Student: The target is a winged helix-turn-helix transcriptional regulator from Streptomyces.

Target sequence: MTPPPPRIAGADEAAGPESTPPVGCGPPAHRTPPHQGRRTATPLAARPTPVPLTADADLIAAFEVLGRKWTGIILHALATRPARYGELGTAIERISTKMLADRLRELVEAGPVTHDHPLPPGPATYTLTDDGRALLPALEQIRSWSQHRTTSSR

Starting binder: NMTKEEIIEEAKKLFEKYHKEYKSGEEIDKDLARIMDYLEDQGAENLFELFDELQDLFYEFLAKQ

Co-folded model of the target and the binder:
Amino acid sequence: MTPPPPRIAGADEAAGPESTPPVGCGPPAHRTPPHQGRRTATPLAARPTPVPLTADADLIAAFEVLGRKWTGIILHALATRPARYGELGTAIERISTKMLADRLRELVEAGPVTHDHPLPPGPATYTLTDDGRALLPALEQIRSWSQHRTTSSR
Amino acid sequence: NMTKEEIIEEAKKLFEKYHKEYKSGEEIDKDLARIMDYLEDQGAENLFELFDELQDLFYEFLAKQ
Repeated sequence: MTPPPPRIAGADEAAGPESTPPVGCGPPAHRTPPHQGRRTATPLAARPTPVPLTADADLIAAFEVLGRKWTGIILHALATRPARYGELGTAIERISTKMLADRLRELVEAGPVTHDHPLPPGPATYTLTDDGRALLPALEQIRSWSQHRTTSSR
Repeated sequence: NMTKEEIIEEAKKLFEKYHKEYKSGEEIDKDLARIMDYLEDQGAENLFELFDELQDLFYEFLAKQ
């Protein structure tokens, strides 16, 4: 388990603006002098070195699978039940036949999906493997995040 | 634009012309995908709705060979 990254302390730049306290007067027009208030130069005594940024190797690997268009949508659709190619294509608006075929092939090769053919060979369905099913809680969190972003009051 | 009946008839001609001995369902599905690409290039539309039917027909055709 990776601990969360530390908070970045961003407040070391303590250069303050020139301060003139506001007064609660009514709204007379400003007779503002020119805006060249230069703040007093403050020595940069010690600025902390920023915490290095890193890219998480496990997330890089995960998004090599999930980062292609339609991939998460296909996986989530298969959570309902196994499905044939035509059923998936009908359910997923705007996917082309070639795009669906390519994504399914990639998912089968990567492991989250299997294309089960009975013996003797016959038409089969696409099914989530245990590996693919293990991803569903993460997809649900993404769906929930998206839902909350778009369901604001009007 | 091809009708559903025209798409099915053309597909059957392609099954006759291009089938081979297959060792796996994966090989069968690859060739079906190539046949579907050809039909799309010829103006077939709504192929998602027909794909599962054409797949069933192709497997039935192969079972009779």

All structures and binding effects here are predictions from modelled interfaces, not measurements.

What does the binder edit Phe48Tyr do?

Tutor: Predicted binding is much weaker. Phe48, on the binder's third helix, nestles among the target's Tyr85, Gly89, Ile95, Ser96, Thr97 and Leu100. With tyrosine, the binder cannot be placed reliably, perhaps because this largely nonpolar pocket accommodates the extra hydroxyl poorly.

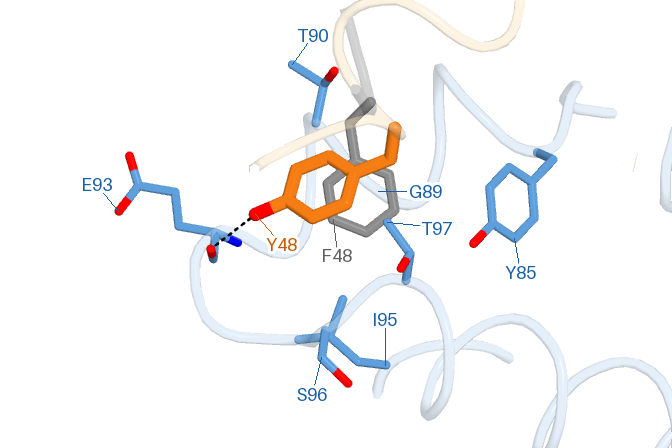
Phe48Tyr, with the old side chain gray, the new one orange, and target residues including Tyr85, Ile95 and Thr97 blue. Only one of the repeated predictions is pictured each time, with dashes for its possible hydrogen bonds; the description keeps to bonds found in a majority of the models.

Student: What about Glu49Asp + Asp56Ile?

Tutor: The pair is computed to be strongly unfavorable against the starting design, still the current lead. Glu49 only grazes target Thr90, whereas Asp56 forms a salt bridge with target Arg84, which isoleucine cannot make. That loss is a plausible cause, but the edits come together and their new contacts are uncertain.

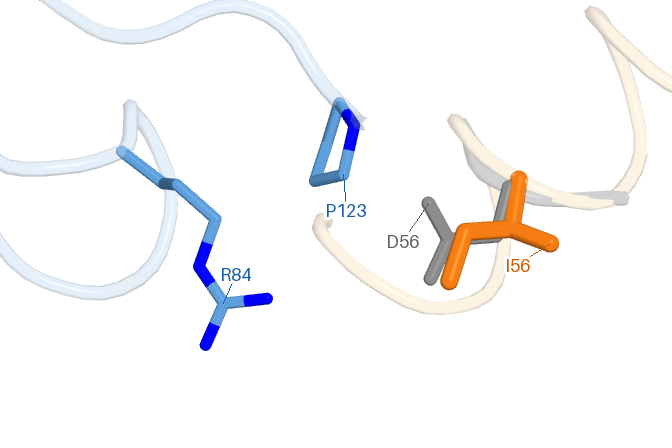
Asp56Ile beside target Arg84 and Pro123.

Student: And Tyr59Leu?

Tutor: It is predicted to destabilize the complex. Tyr59, further along the third helix, lies against the target's loop at Pro121, Gly122 and Pro123. Leucine's placement is unclear, but aromatic rings stack well on prolines, and a branched side chain may cover them less effectively.

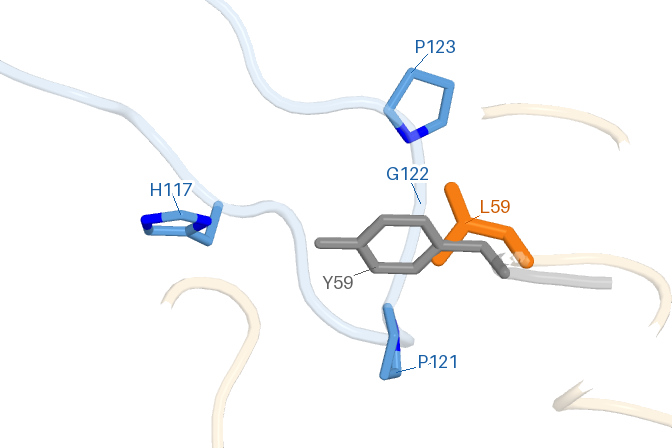
Tyr59Leu at the target's Pro121, Gly122 and Pro123.

Student: How does Asp52Met fare?

Tutor: This candidate has far weaker predicted binding. Asp52 forms a salt bridge and a backbone hydrogen bond with target Arg84, and also hydrogen-bonds to the backbone of target Gly86. Methionine yields no dependable arrangement. Losing the carboxylate's interactions probably outweighs any relief from the like charge of nearby target Glu87.

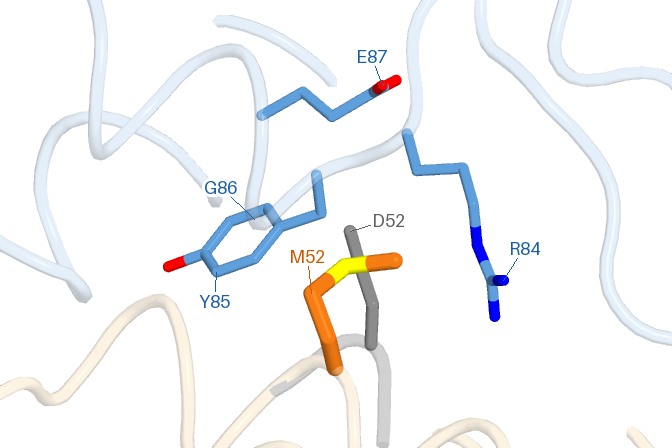
Asp52Met overlaid on the current lead's pose, with target Arg84, Gly86 and Glu87.

Student: What happens with Glu49Tyr?

Tutor: The edit is computed to be unfavorable. Glu49 makes only glancing contact with target Thr90, and the tyrosine candidate has no well-defined bound position, so the contacts do not explain this result.

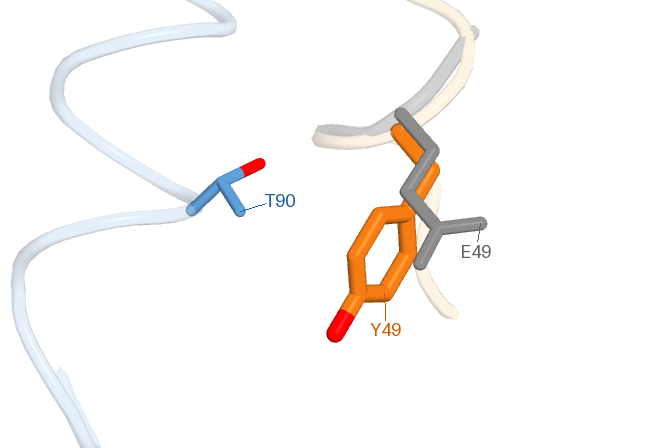
Glu49Tyr overlaid on the current lead's pose near target Thr90.

Student: And Phe48Pro + Asp52Asn?

Tutor: Together they are predicted to destabilize the complex greatly. The new geometry is uncertain, but proline is too small to replace Phe48 in its pocket and may disturb the helix, while asparagine lacks the charge that pairs Asp52 with target Arg84. Either edit could be responsible.

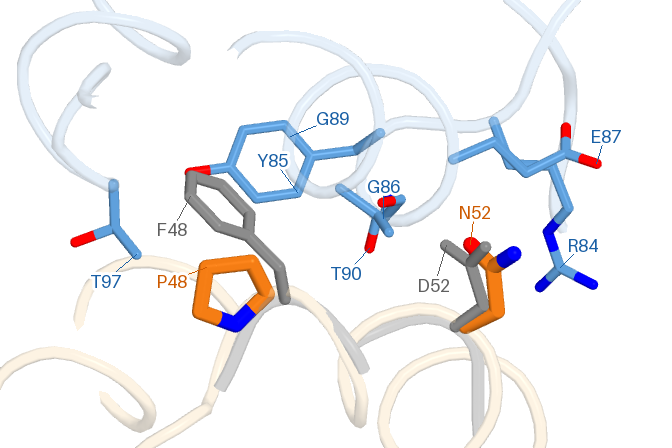
Phe48Pro + Asp52Asn overlaid on the current lead's pose, with target Arg84, Tyr85, Gly86 and Thr97.

Student: What does Glu26His + Tyr59His give?

Tutor: Weaker predicted binding. Glu26, on the binder's second helix, just brushes target His117, while Tyr59 covers the proline-rich loop. Neither new histidine can be located with confidence. A smaller ring at 59 may cover less of the loop, consistent with the leucine result, though Glu26His may contribute.

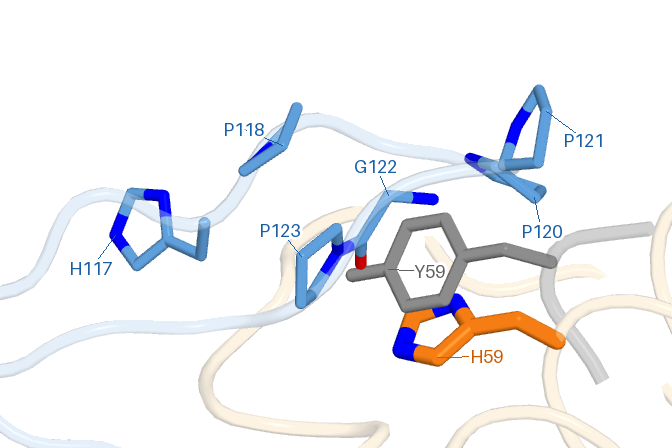
Tyr59His near target His117, Pro121 and Pro123.

Student: How about Phe48Leu + Tyr59His?

Tutor: That combination is computed to be unfavorable. It changes both the ring in the pocket by target Ile95 and Leu100 and the ring on the loop, and no clear binding mode emerges. Leucine stays hydrophobic but may fill the pocket less fully; its share cannot be separated out.

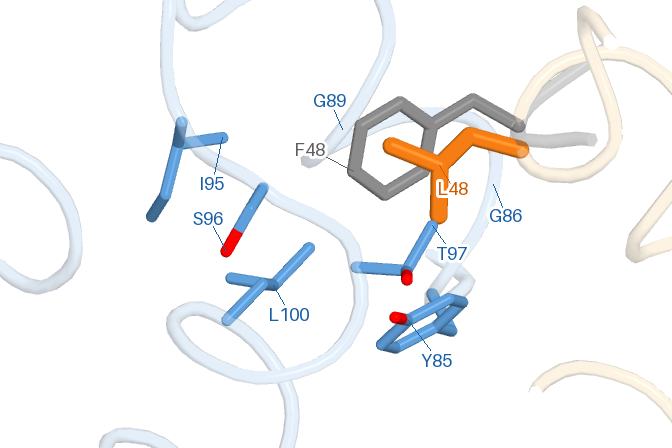
Phe48Leu overlaid on the current lead's pose among target Tyr85, Ile95, Thr97 and Leu100.

Student: And Glu49Phe + Gln55Leu?

Tutor: Predicted binding is far weaker. Gln55, on the third helix, hydrogen-bonds to target Arg84 and rests against target Pro123. Leucine's side chain cannot make that bond, and phenylalanine adds bulk near target Thr90. Both are possible causes, since the new contacts are unresolved.

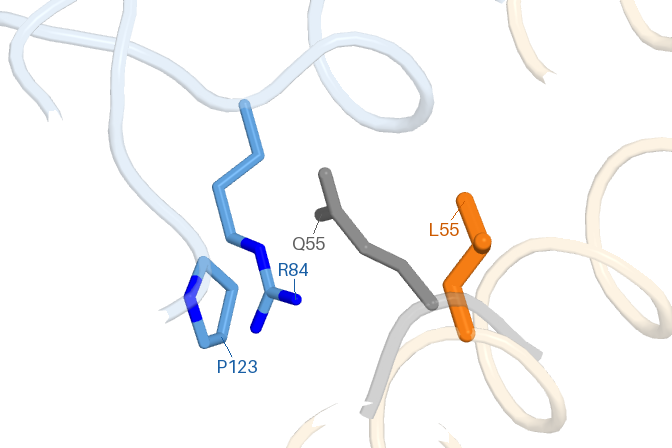
Gln55Leu overlaid on the current lead's pose, with target Arg84 and Pro123.

Student: What comes of Asp52Trp + Asp56Gln?

Tutor: The candidate is computed to be highly unfavorable. Both aspartates pair with target Arg84, and both replacements are neutral. Tryptophan may also crowd the backbone around target Gly86, although there is no trustworthy structure to confirm it.

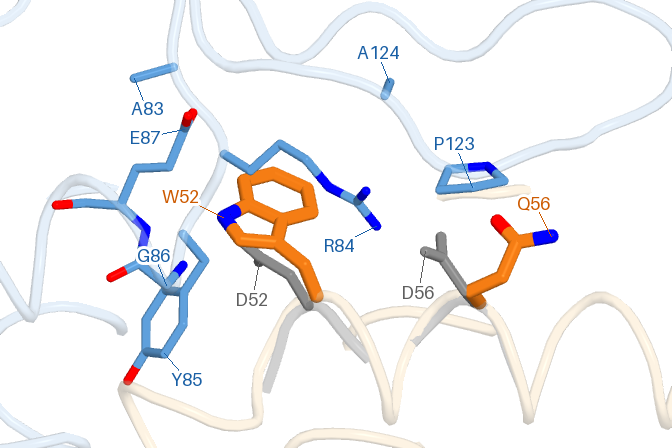
Asp52Trp + Asp56Gln overlaid on the current lead's pose, with target Arg84, Gly86, Glu87 and Pro123.

Student: What about Glu49Pro + Gln55Glu?

Tutor: Predicted binding is much stronger, and this candidate becomes the current lead. Glu55 keeps the contact with target Pro123 and turns the hydrogen bond to target Arg84 into a salt bridge. Pro49, like the glutamate before it, only grazes target Thr90. Adding charge without changing shape plausibly helps at 55, but proline might also stiffen the third helix's beginning, and neither edit appears alone.

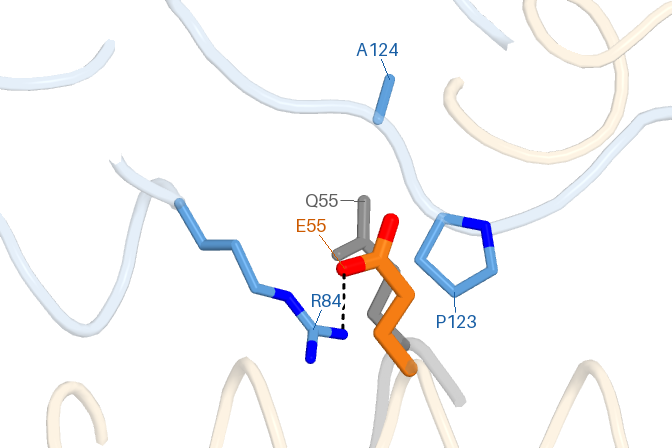
Gln55Glu beside target Arg84, Pro123 and Ala124.

Student: From there, what does Glu55Arg do?

Tutor: It is predicted to destabilize the complex severely. The acid that pairs with target Arg84 becomes a longer, positive side chain, and the binder's placement turns uncertain. Repulsion probably replaces attraction.

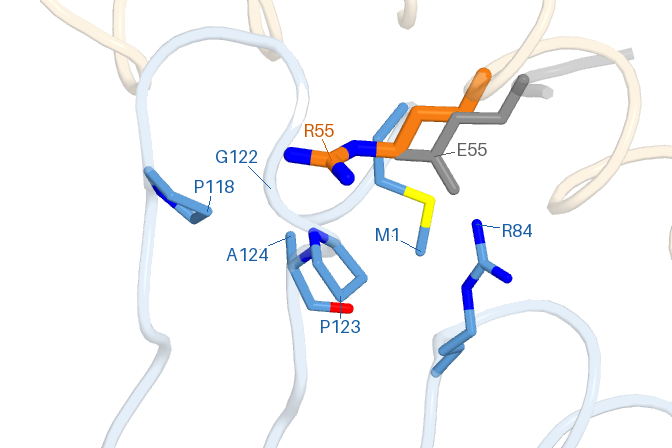
Glu55Arg with target Arg84, Pro123 and Ala124.

Student: And Phe51His?

Tutor: The edit is computed to be favorable and joins the current lead. On the third helix, both the old and new rings lean on target Tyr85. A smaller, more polar ring may suit that spot, but the unchanged contact does not explain the gain.

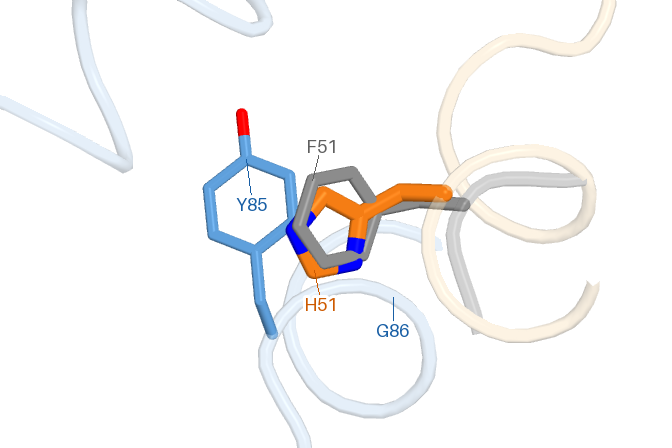
Phe51His next to target Tyr85 and Gly86.

Student: How does Gly25Pro + Leu39Tyr fare?

Tutor: Predicted binding is essentially unchanged, so neither edit is kept. Both lie on the second helix. Pro25 sits against target His117, which Gly25 only skims in the current lead, while neither residue at 39 steadily contacts the target. Meanwhile, Glu55 loses a hydrogen bond it makes in the current lead to the backbone of target Ala124. Gain and loss may cancel.

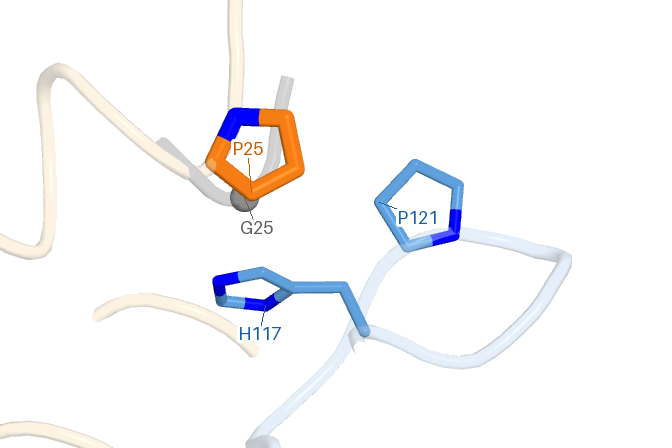
Gly25Pro near target His117 and Pro121.

Student: What happens with Glu26Phe + Asp52Glu?

Tutor: They are computed to be very unfavorable. Glu26 scarcely reaches target His117, but Asp52 now hydrogen-bonds to the backbone of target Gly86 and Glu87 while staying against target Arg84. Glutamate keeps the charge, yet may be too long for that fit. This is tentative, as the new contacts are unclear and Glu26Phe could also matter.

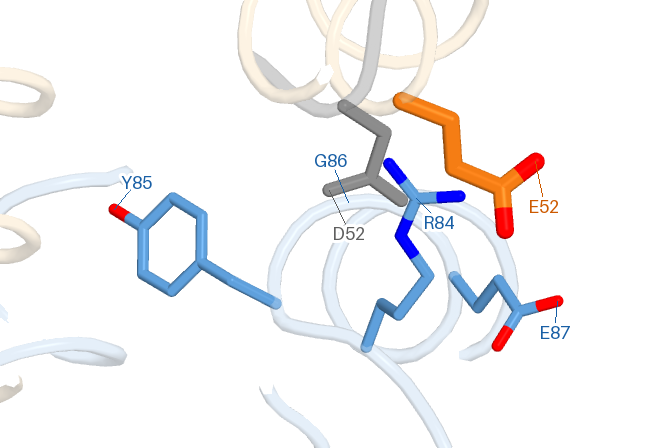
Asp52Glu with target Arg84, Tyr85, Gly86 and Glu87.

Student: And Gly25Phe + Glu55Lys?

Tutor: That gives much weaker predicted binding. Glu55 engages target Arg84, Pro123 and Ala124, and this candidate has no convincing bound arrangement. Lysine likely repels Arg84, echoing the arginine result, though a bulky phenylalanine near target His117 may add to the cost.

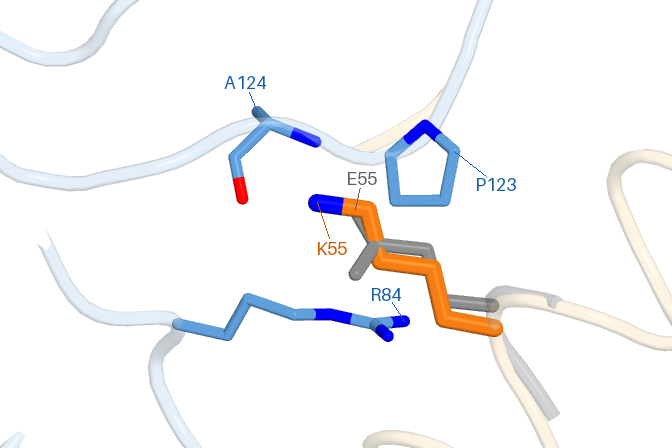
Glu55Lys overlaid on the current lead's pose, with target Arg84, Pro123 and Ala124.

Student: Which design comes out best overall?

Tutor: The one carrying Glu49Pro + Phe51His + Gln55Glu, whose predicted binding is far stronger than the starting design's, with a confidently modelled interface.

Final binder: NMTKEEIIEEAKKLFEKYHKEYKSGEEIDKDLARIMDYLEDQGAENLFPLHDELEDLFYEFLAKQ

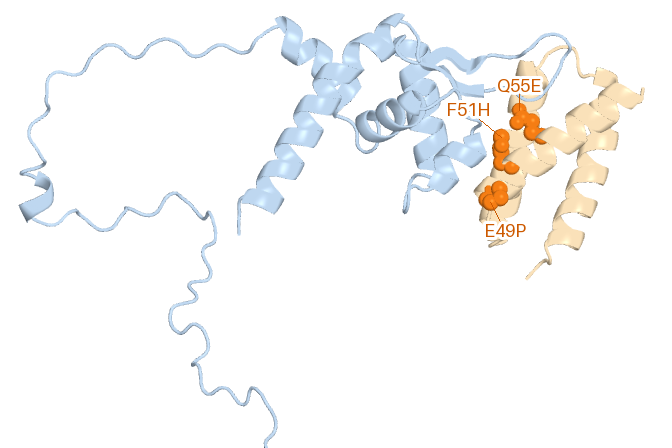
The final complex, with the target pale blue, the binder pale orange, and the side chains from Glu49Pro + Phe51His + Gln55Glu as orange spheres.

Student: So what does this target want from a binder?

Tutor: The predictions favor a third helix combining rings and acids. Phe48 fills the pocket around target Tyr85, Ile95 and Leu100, His51 meets target Tyr85, and Tyr59 covers the proline-rich loop. Glu55 and Asp56 form salt bridges with target Arg84, while the short Asp52 hydrogen-bonds to the target backbone at Gly86 and Glu87. In support, binder Asp29 hydrogen-bonds to target His117, and binder Glu40 and Leu47 contact target Thr97.

The predictions disfavor tyrosine at binder positions 48 and 49, methionine at 52, positive charge at 55 and leucine at 59. Every other replacement of Phe48, Asp52, Asp56 or Tyr59 is also computed to be unfavorable, though only within paired edits, so the evidence favors keeping all four.